Mutating a minibinder against a Sphingomonadales secreted (periplasmic)-like protein

Target sequence: MYAGGGSGGVARALSEVDVSAIEGQSGWLVRNALVDRLGAGQHDGGAHYRLDVRLDDRVEGLGQLSNDTITRERRTLRARYQLVDVQSGAIVLDATAGSDAGFDVVNSEYAVIAAEQTALENLSQEIADQIVTRVSLRLREAK

Starting binder sequence: HSEEERNREVFRRFLELYRRHPEKYYRDFRAFLRAFEEFLRRAGGRPSEEEEEEFLRSFVRFMARIVREN

Modelled complex:
Amino acid sequence: MYAGGGSGGVARALSEVDVSAIEGQSGWLVRNALVDRLGAGQHDGGAHYRLDVRLDDRVEGLGQLSNDTITRERRTLRARYQLVDVQSGAIVLDATAGSDAGFDVVNSEYAVIAAEQTALENLSQEIADQIVTRVSLRLREAK
Amino acid sequence: HSEEERNREVFRRFLELYRRHPEKYYRDFRAFLRAFEEFLRRAGGRPSEEEEEEFLRSFVRFMARIVREN
């Protein structure tokens, strides 16, 4: 039903972005989230752009409640990324993205691991949303 | 003590495999997370130490096979 307006042109441009490998567990999750959003299942030829991302993933304790079995943690995921025009080598976008999540954990090794992983997965999605939104804006401006 | 310690060691080694090679073990780790989240829901969010050990025991054979093969 929808006519393909400007979203058609940007969607094609997004599919022409190749996401470089990103180190670590957080890198694998973020890269997958980016690839899913960019629609990098592209077909026509190679990529026009390369997206390079570096992550900083930290978990920090915020303290323990007195006489309580609950602790607080915060996971922070930050990215610096560059969108590079493959043909010219020019950096056409250089930006940062970031998000954090605080959570309470009970005194359980397995509950801590599950909560930390859930936070990382949510943060990875949030970071990917921020990056693709900014990349989309940049690619729309270049039209 | 001894069985419990061995089960926890198997779990820690399984986690290390996932952290180092998420592309290989993410599906297996997600199976653990789904099962644990369901377990937590059934236990009302605050399982006893005994309940956690029982849950871990149900997963240890699966994890040990993966750890042994790698």

The site on the target is mostly helical. One stretch presents Glu109, Tyr110, Ala111, Ile113, Ala114, Gln117, Thr118 and Glu121, and another presents Gln25, Trp28 and Leu29. Ser108 lies in a loop, while Thr69, Ile70 and Val106 lie in strands. The binder meets this surface with three helices.

Every structure and binding change described here is a computational prediction, not an experimental observation. Each variant carries one binder mutation and is compared with the incumbent, the best design up to that point.

Phe11, in the binder's first helix, rests against target Tyr110 and Ile113. It is p.Phe11Pro that is being evaluated, and the result is predicted to be a looser binder than the incumbent, which is still the starting design. No reliable bound structure emerges. Proline removes the aromatic ring and cannot donate a backbone hydrogen bond, so it may disturb both the packing and the helix.

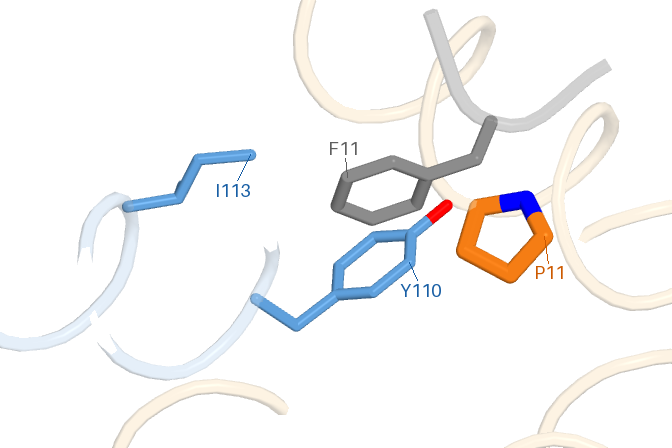
The site of p.Phe11Pro with target Tyr110 and Ile113, showing the old side chain in gray, the new one in orange and target residues in blue. The close-ups each come from a single predicted structure, whose polar contacts are dashed; only those that persist from model to model count as bonds in the text.

Binder Tyr18, also in the first helix, packs against and hydrogen-bonds to target Gln25 and Gln117. Were the binder to take on p.Tyr18Arg, the expected result would be a large loss of binding. The variant cannot be placed on the target with confidence. Arginine can donate hydrogen bonds, but its flexible chain is probably a poor substitute for a rigid ring held between two glutamines.

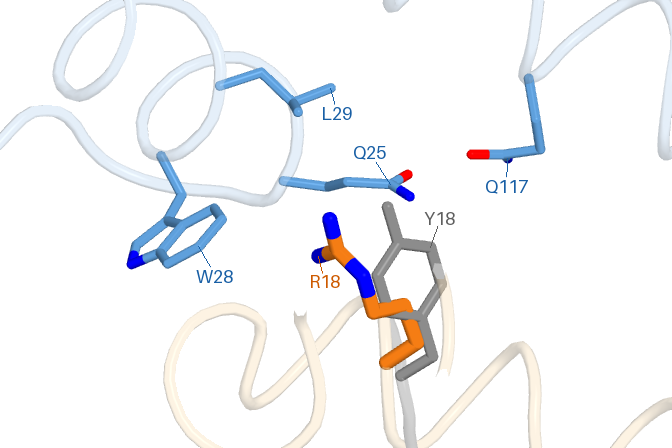
Close-up of p.Tyr18Arg with target Gln25, Trp28, Leu29 and Gln117.

In the second helix, binder Phe36 lies against target Tyr110, Ala111 and Ala114. With the incumbent as the baseline, p.Phe36Tyr raises predicted affinity. The ring keeps its contact with Tyr110 and Ala111, though not Ala114, and the residue now hydrogen-bonds to target Ser108 and the backbone of Ala111. The added hydroxyl seems to find polar partners at the edge of a nonpolar patch. This variant becomes the incumbent.

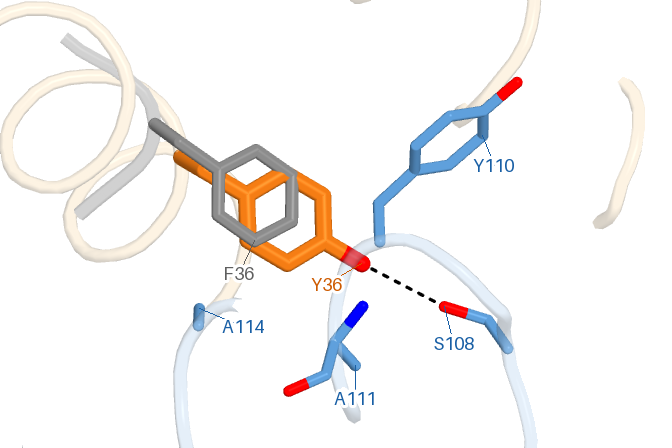
Close-up of p.Phe36Tyr with target Ser108, Tyr110, Ala111 and Ala114.

A turn earlier, binder Leu33 touches target Ala114 and Gln117. Against the target, the p.Leu33His form is predicted to perform far worse than the incumbent. With no dependable complex to inspect, the cause is uncertain, but a stiff, polar ring may fit badly where an aliphatic chain lay against the target helix.

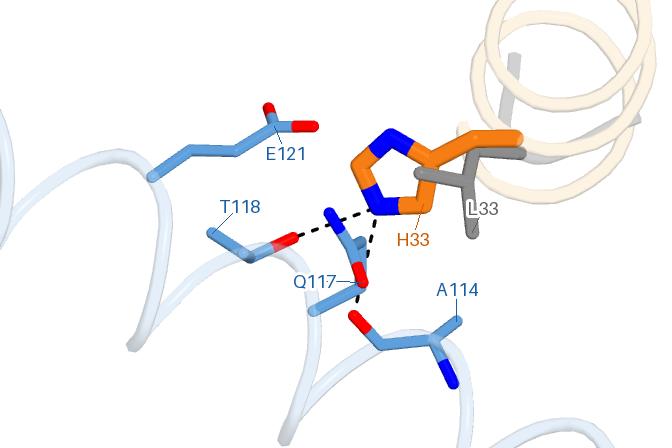
Close-up of p.Leu33His with target Ala114, Gln117, Thr118 and Glu121.

Binder Tyr26, in the second helix, contacts target Trp28, Leu29 and Glu121, and hydrogen-bonds to that glutamate. In the model, p.Tyr26Arg appears to impair binding severely, and the binder's position becomes uncertain. Arginine could in principle pair with Glu121, but that presumably cannot replace an aromatic ring seated against tryptophan and leucine.

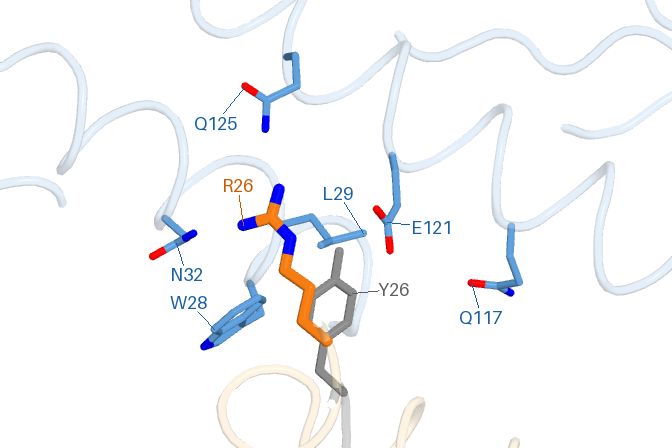
Close-up of p.Tyr26Arg with target Trp28, Leu29, Asn32, Gln117, Glu121 and Gln125.

Binder Ser2 sits in a loop at the N-terminus and has no persistent contact with the target. If p.Ser2Thr is introduced, the predicted verdict for binding is essentially no change. Threonine makes no lasting contact either, so its extra methyl group likely has nothing to act on. The incumbent keeps serine.

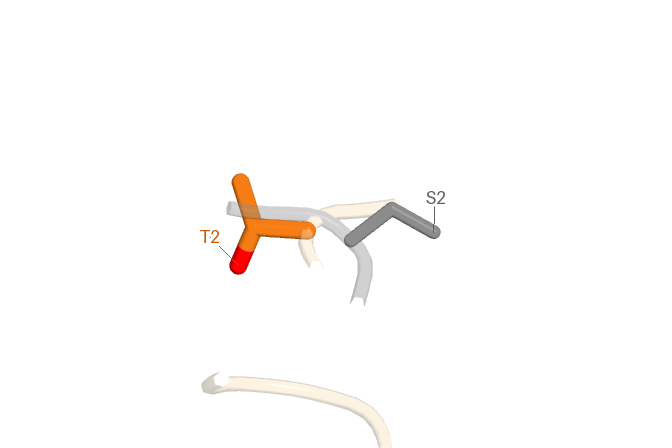
Close-up of p.Ser2Thr, with no target residue near enough to be drawn.

Arg30, in the binder's second helix, forms a salt bridge with target Glu121. The mutation under evaluation is p.Arg30Thr, and it yields a looser predicted binder than the incumbent. Threonine only grazes Glu121. Being short and uncharged, it cannot maintain the ion pair, which probably accounts for the loss.

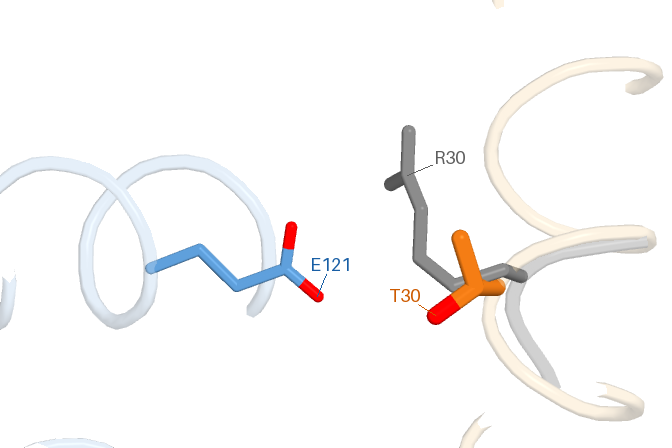
Close-up of p.Arg30Thr with target Glu121.

Binder Phe11 still packs against target Tyr110 and Ile113. Were the binder to take on p.Phe11Arg, the computed result would be a loss of binding. Arg11 forms a salt bridge with target Glu109 and both touches and hydrogen-bonds to Tyr110, which binder Phe32 now contacts too. However, position 11 no longer reaches Ile113, and binder Arg12 loses its own bridge to Glu109. One ion pair seems merely to replace another, at the cost of nonpolar packing.

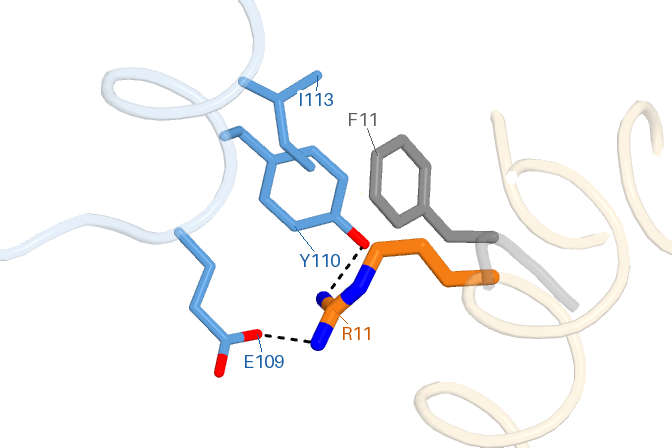
Close-up of p.Phe11Arg with target Glu109, Tyr110 and Ile113.

The binder's Tyr36 packs against target Tyr110 and Ala111, with hydrogen bonds to Ser108 and the Ala111 backbone. Taking the incumbent as the baseline, p.Tyr36Met lowers predicted affinity. Methionine retains only the Tyr110 contact, and a new contact between binder Glu52 and target Ser108 evidently does not compensate. As with the earlier comparison to phenylalanine, this suggests that the position benefits from a hydroxyl held out on a ring.

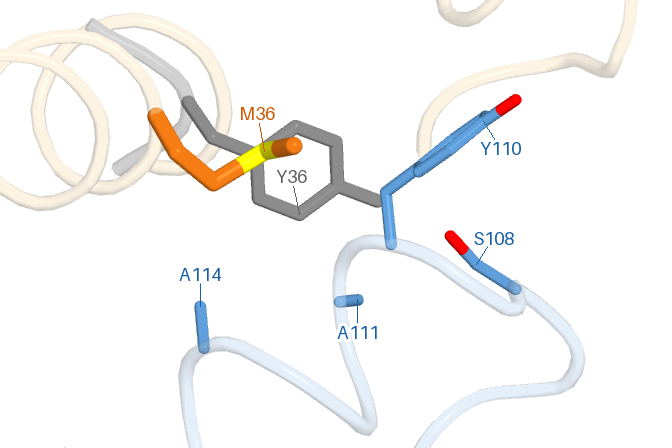
Close-up of p.Tyr36Met with target Ser108, Tyr110, Ala111 and Ala114.

Binder Pro22, at the start of the second helix, lies against target Trp28. The p.Pro22Ile form is expected to perform far worse than the incumbent, and no trustworthy binding arrangement is found. Proline often sits well on aromatic faces and also suits the start of a helix. Isoleucine, although nonpolar, may fail in either role.

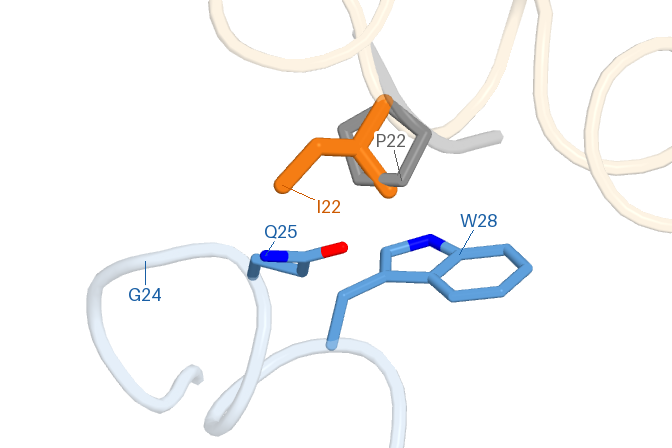
Close-up of p.Pro22Ile with target Gly24, Gln25 and Trp28.

Next to it, binder Glu23 also packs against target Trp28. By prediction, p.Glu23Arg appears to impair binding greatly. The modelled complex is too uncertain to show what arginine touches. The mutation reverses the charge near the beginning of a helix, where acidic residues are generally stabilizing, so the damage might lie partly within the binder.

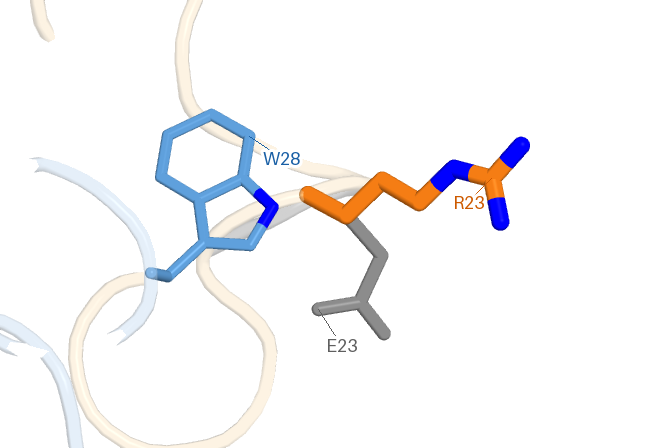
Close-up of p.Glu23Arg with target Trp28.

Leu56, in the binder's third helix, touches target Tyr110. If p.Leu56Met is introduced, the computed verdict is that binding stays about the same. Methionine keeps that contact, probably because one medium-sized nonpolar chain serves as well as another here. A salt bridge appears between binder Arg8 and target Glu109 without evident benefit, and the mutation is not carried forward.

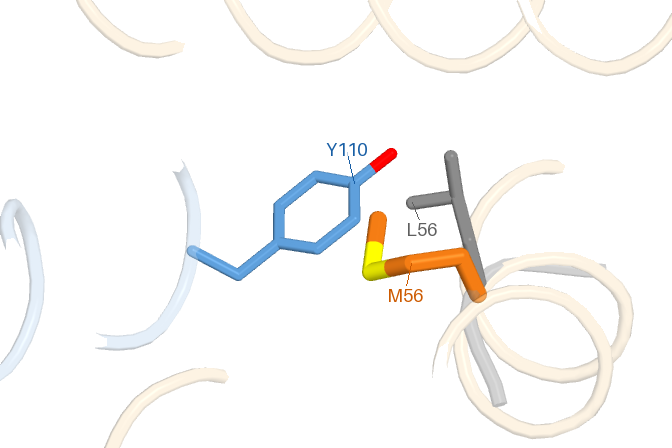
Close-up of p.Leu56Met with target Tyr110.

Back in the first helix, binder Phe11 spans target Tyr110 and Ile113. It is p.Phe11Leu that is being evaluated, and it is modelled as a far looser binder than the incumbent. Leucine touches only Tyr110. Binder Tyr18 also stops packing against target Gln117, and binder Tyr36 loses its bond to the Ala111 backbone, although binder Arg30 gains packing with target Glu121. Nonpolar character alone seems insufficient without the ring's reach to Ile113. The contacts do not clearly explain why leucine fares worse than proline or arginine.

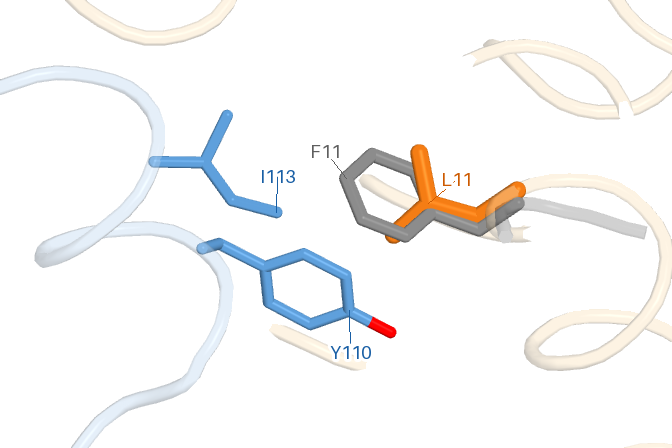
Close-up of p.Phe11Leu with target Tyr110 and Ile113.

Binder Leu33 remains in contact with target Ala114 and Gln117. Were the binder to take on p.Leu33Lys, the predicted result would be an improvement in binding. Lysine keeps both contacts and extends to target Thr118, touching it and forming a hydrogen bond. Binder Phe32 gains contact with target Tyr110, while the bond from binder Tyr36 to the Ala111 backbone drops out. Unlike histidine, lysine has a flexible hydrocarbon stem, which can plausibly pack as leucine did while delivering a polar tip. The new incumbent carries Lys33 and Tyr36.

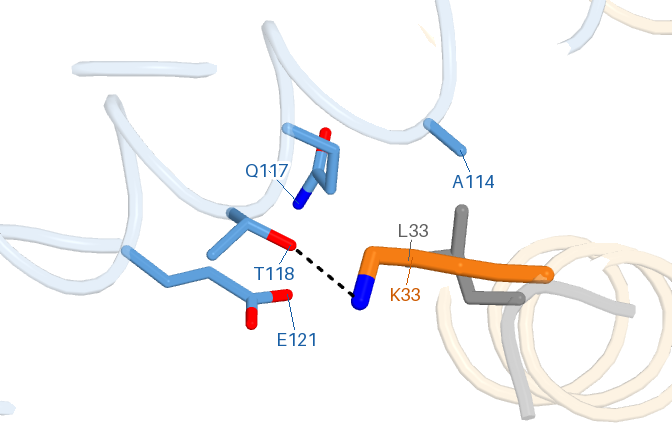
Close-up of p.Leu33Lys with target Ala114, Gln117, Thr118 and Glu121.

Leu15, in the binder's first helix, rests on target Ile113. Relative to the incumbent, p.Leu15Ala lowers predicted affinity sharply. Alanine has no stable contact with the target. Hydrogen bonds from binder Tyr18 to target Gln25 and from binder Tyr26 to target Glu121 disappear, as does binder Phe32's contact with target Tyr110. Binder Arg12, Lys33 and Tyr36 gain interactions, including a salt bridge from Lys33 to Glu121, but these fall short. A gap over Ile113 probably lets the wider interface shift.

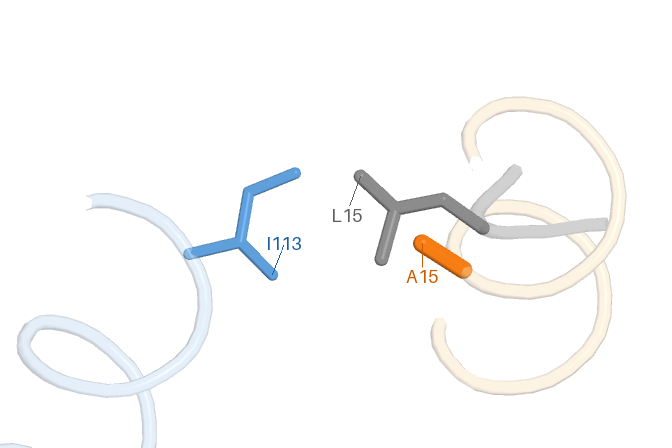
Close-up of p.Leu15Ala with target Ile113.

Binder Phe32, in the second helix, touches only Tyr110 on the target. The p.Phe32Trp form is predicted to perform better than the incumbent. Tryptophan reaches target Ile113 and Ala114 as well as Tyr110, and binder Tyr36 recovers its hydrogen bond to the Ala111 backbone. The larger ring system likely fills space that phenylalanine left open above this nonpolar patch. Trp32 joins Lys33 and Tyr36 in the incumbent.

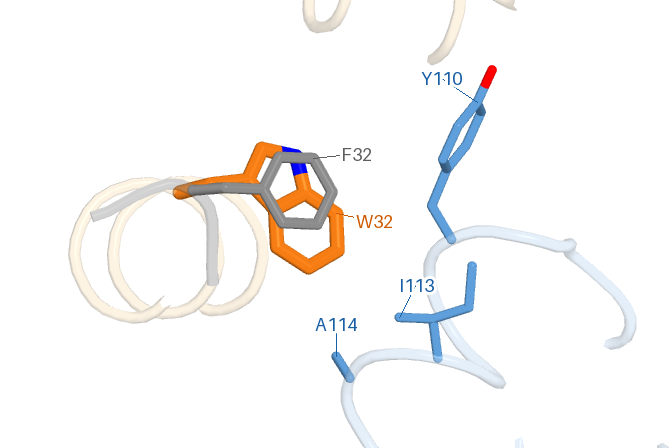
Close-up of p.Phe32Trp with target Tyr110, Ile113 and Ala114.

Binder Glu23 still lies against target Trp28. In the computation, p.Glu23Lys appears to impair binding. Lysine also packs against Trp28, so the contacts do not explain the decline. As with arginine, losing a negative charge near the start of the helix is a possible cause.

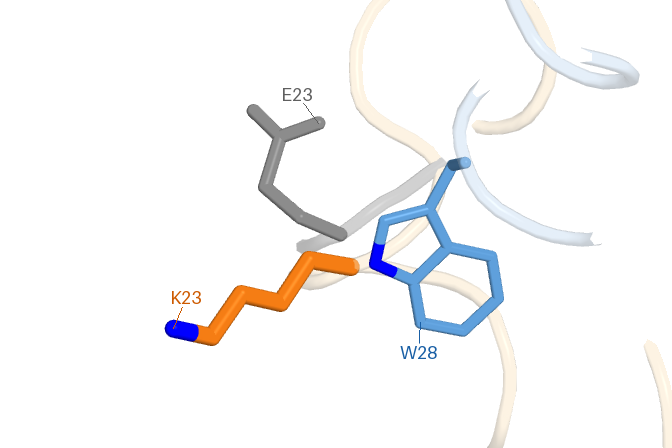
Close-up of p.Glu23Lys with target Trp28.

The binder's Lys33 runs along target Ala114, Gln117 and Thr118, hydrogen-bonding to the threonine. If p.Lys33Gly is introduced, the predicted verdict is severe impairment of binding. Glycine keeps none of these contacts, and binder Tyr36 loses its bond to target Ser108, with only added packing between binder Arg30 and target Glu121 in return. Removing the side chain probably leaves a hollow, and glycine may also loosen the helix.

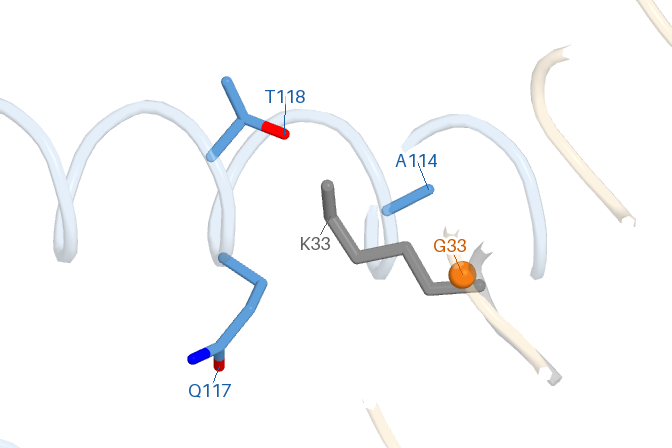
Close-up of p.Lys33Gly with target Ala114, Gln117 and Thr118.

At binder position 23, glutamate continues to touch target Trp28. The mutation being evaluated is p.Glu23Val, and it gives a far looser predicted binder than the incumbent. Valine preserves the Trp28 contact, so again the contacts offer no explanation. Arginine, lysine and valine all remove the negative charge, which suggests a role for glutamate beyond packing, perhaps in steadying the helix.

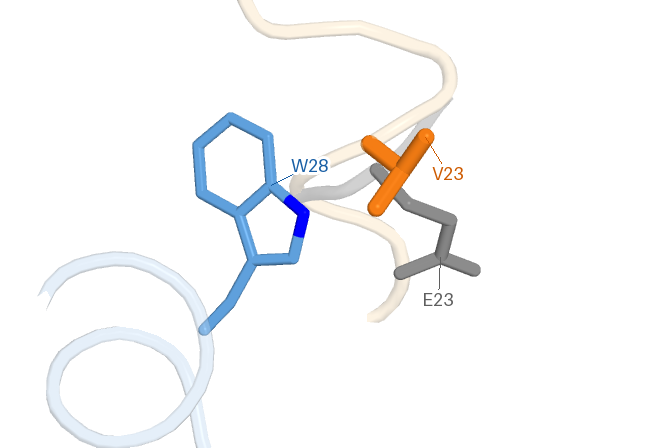
Close-up of p.Glu23Val with target Trp28.

The best design overall combines p.Phe32Trp, p.Leu33Lys and p.Phe36Tyr, all in the second helix. It is predicted to bind far better than the starting design, and its interface is modelled with confidence.

Final binder sequence: HSEEERNREVFRRFLELYRRHPEKYYRDFRAWKRAYEEFLRRAGGRPSEEEEEEFLRSFVRFMARIVREN

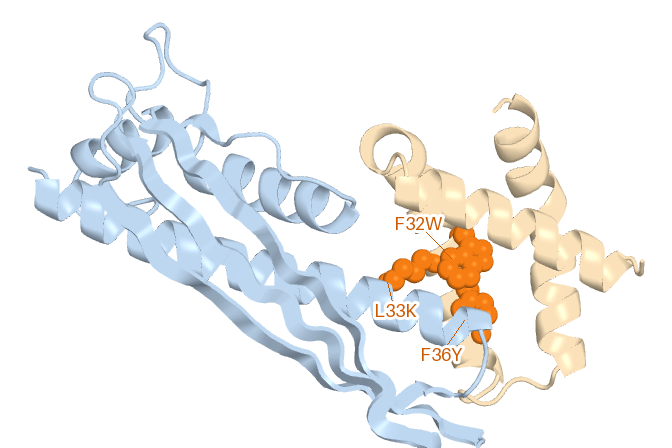
The whole final complex, with the target in pale blue, the binder in pale orange and the side chains that differ from the start as orange spheres.

For this target, the predictions favor thorough coverage of the patch formed by Tyr110, Ile113 and Ala114. The binder supplies it with phenylalanine at 11, leucine at 15 and tryptophan at 32, supported by Phe29, which is untested. At the borders of the patch, they favor side chains that both pack and hydrogen-bond: binder Tyr36 toward target Ser108 and Ala111, and binder Lys33 toward target Thr118. Around target Trp28, they favor keeping binder Pro22, Glu23 and Tyr26, with binder Tyr18 linking target Gln25 and Gln117.

Polar contacts complete the final model, with binder Arg12, Glu37, Arg46 and Glu52 engaging target Glu109, Thr118, Thr69 and Ser108 respectively, though none is tested directly. Arginine is preferred to threonine at binder position 30, even though its bridge to target Glu121 is absent from the final model. Positions 2 and 56 tolerate the conservative changes tried.

The predictions argue against shrinking the binder's side chains at 11, 15 or 33, exchanging its aromatic rings at 11, 18 or 26 for arginine, and placing proline at 11, isoleucine at 22, histidine at 33 or methionine at 36. They also disfavor basic residues or valine at 23. In these models, a new salt bridge does not make up for uncovering target Ile113, and the gains come from side chains that keep most of their packing while reaching an additional partner.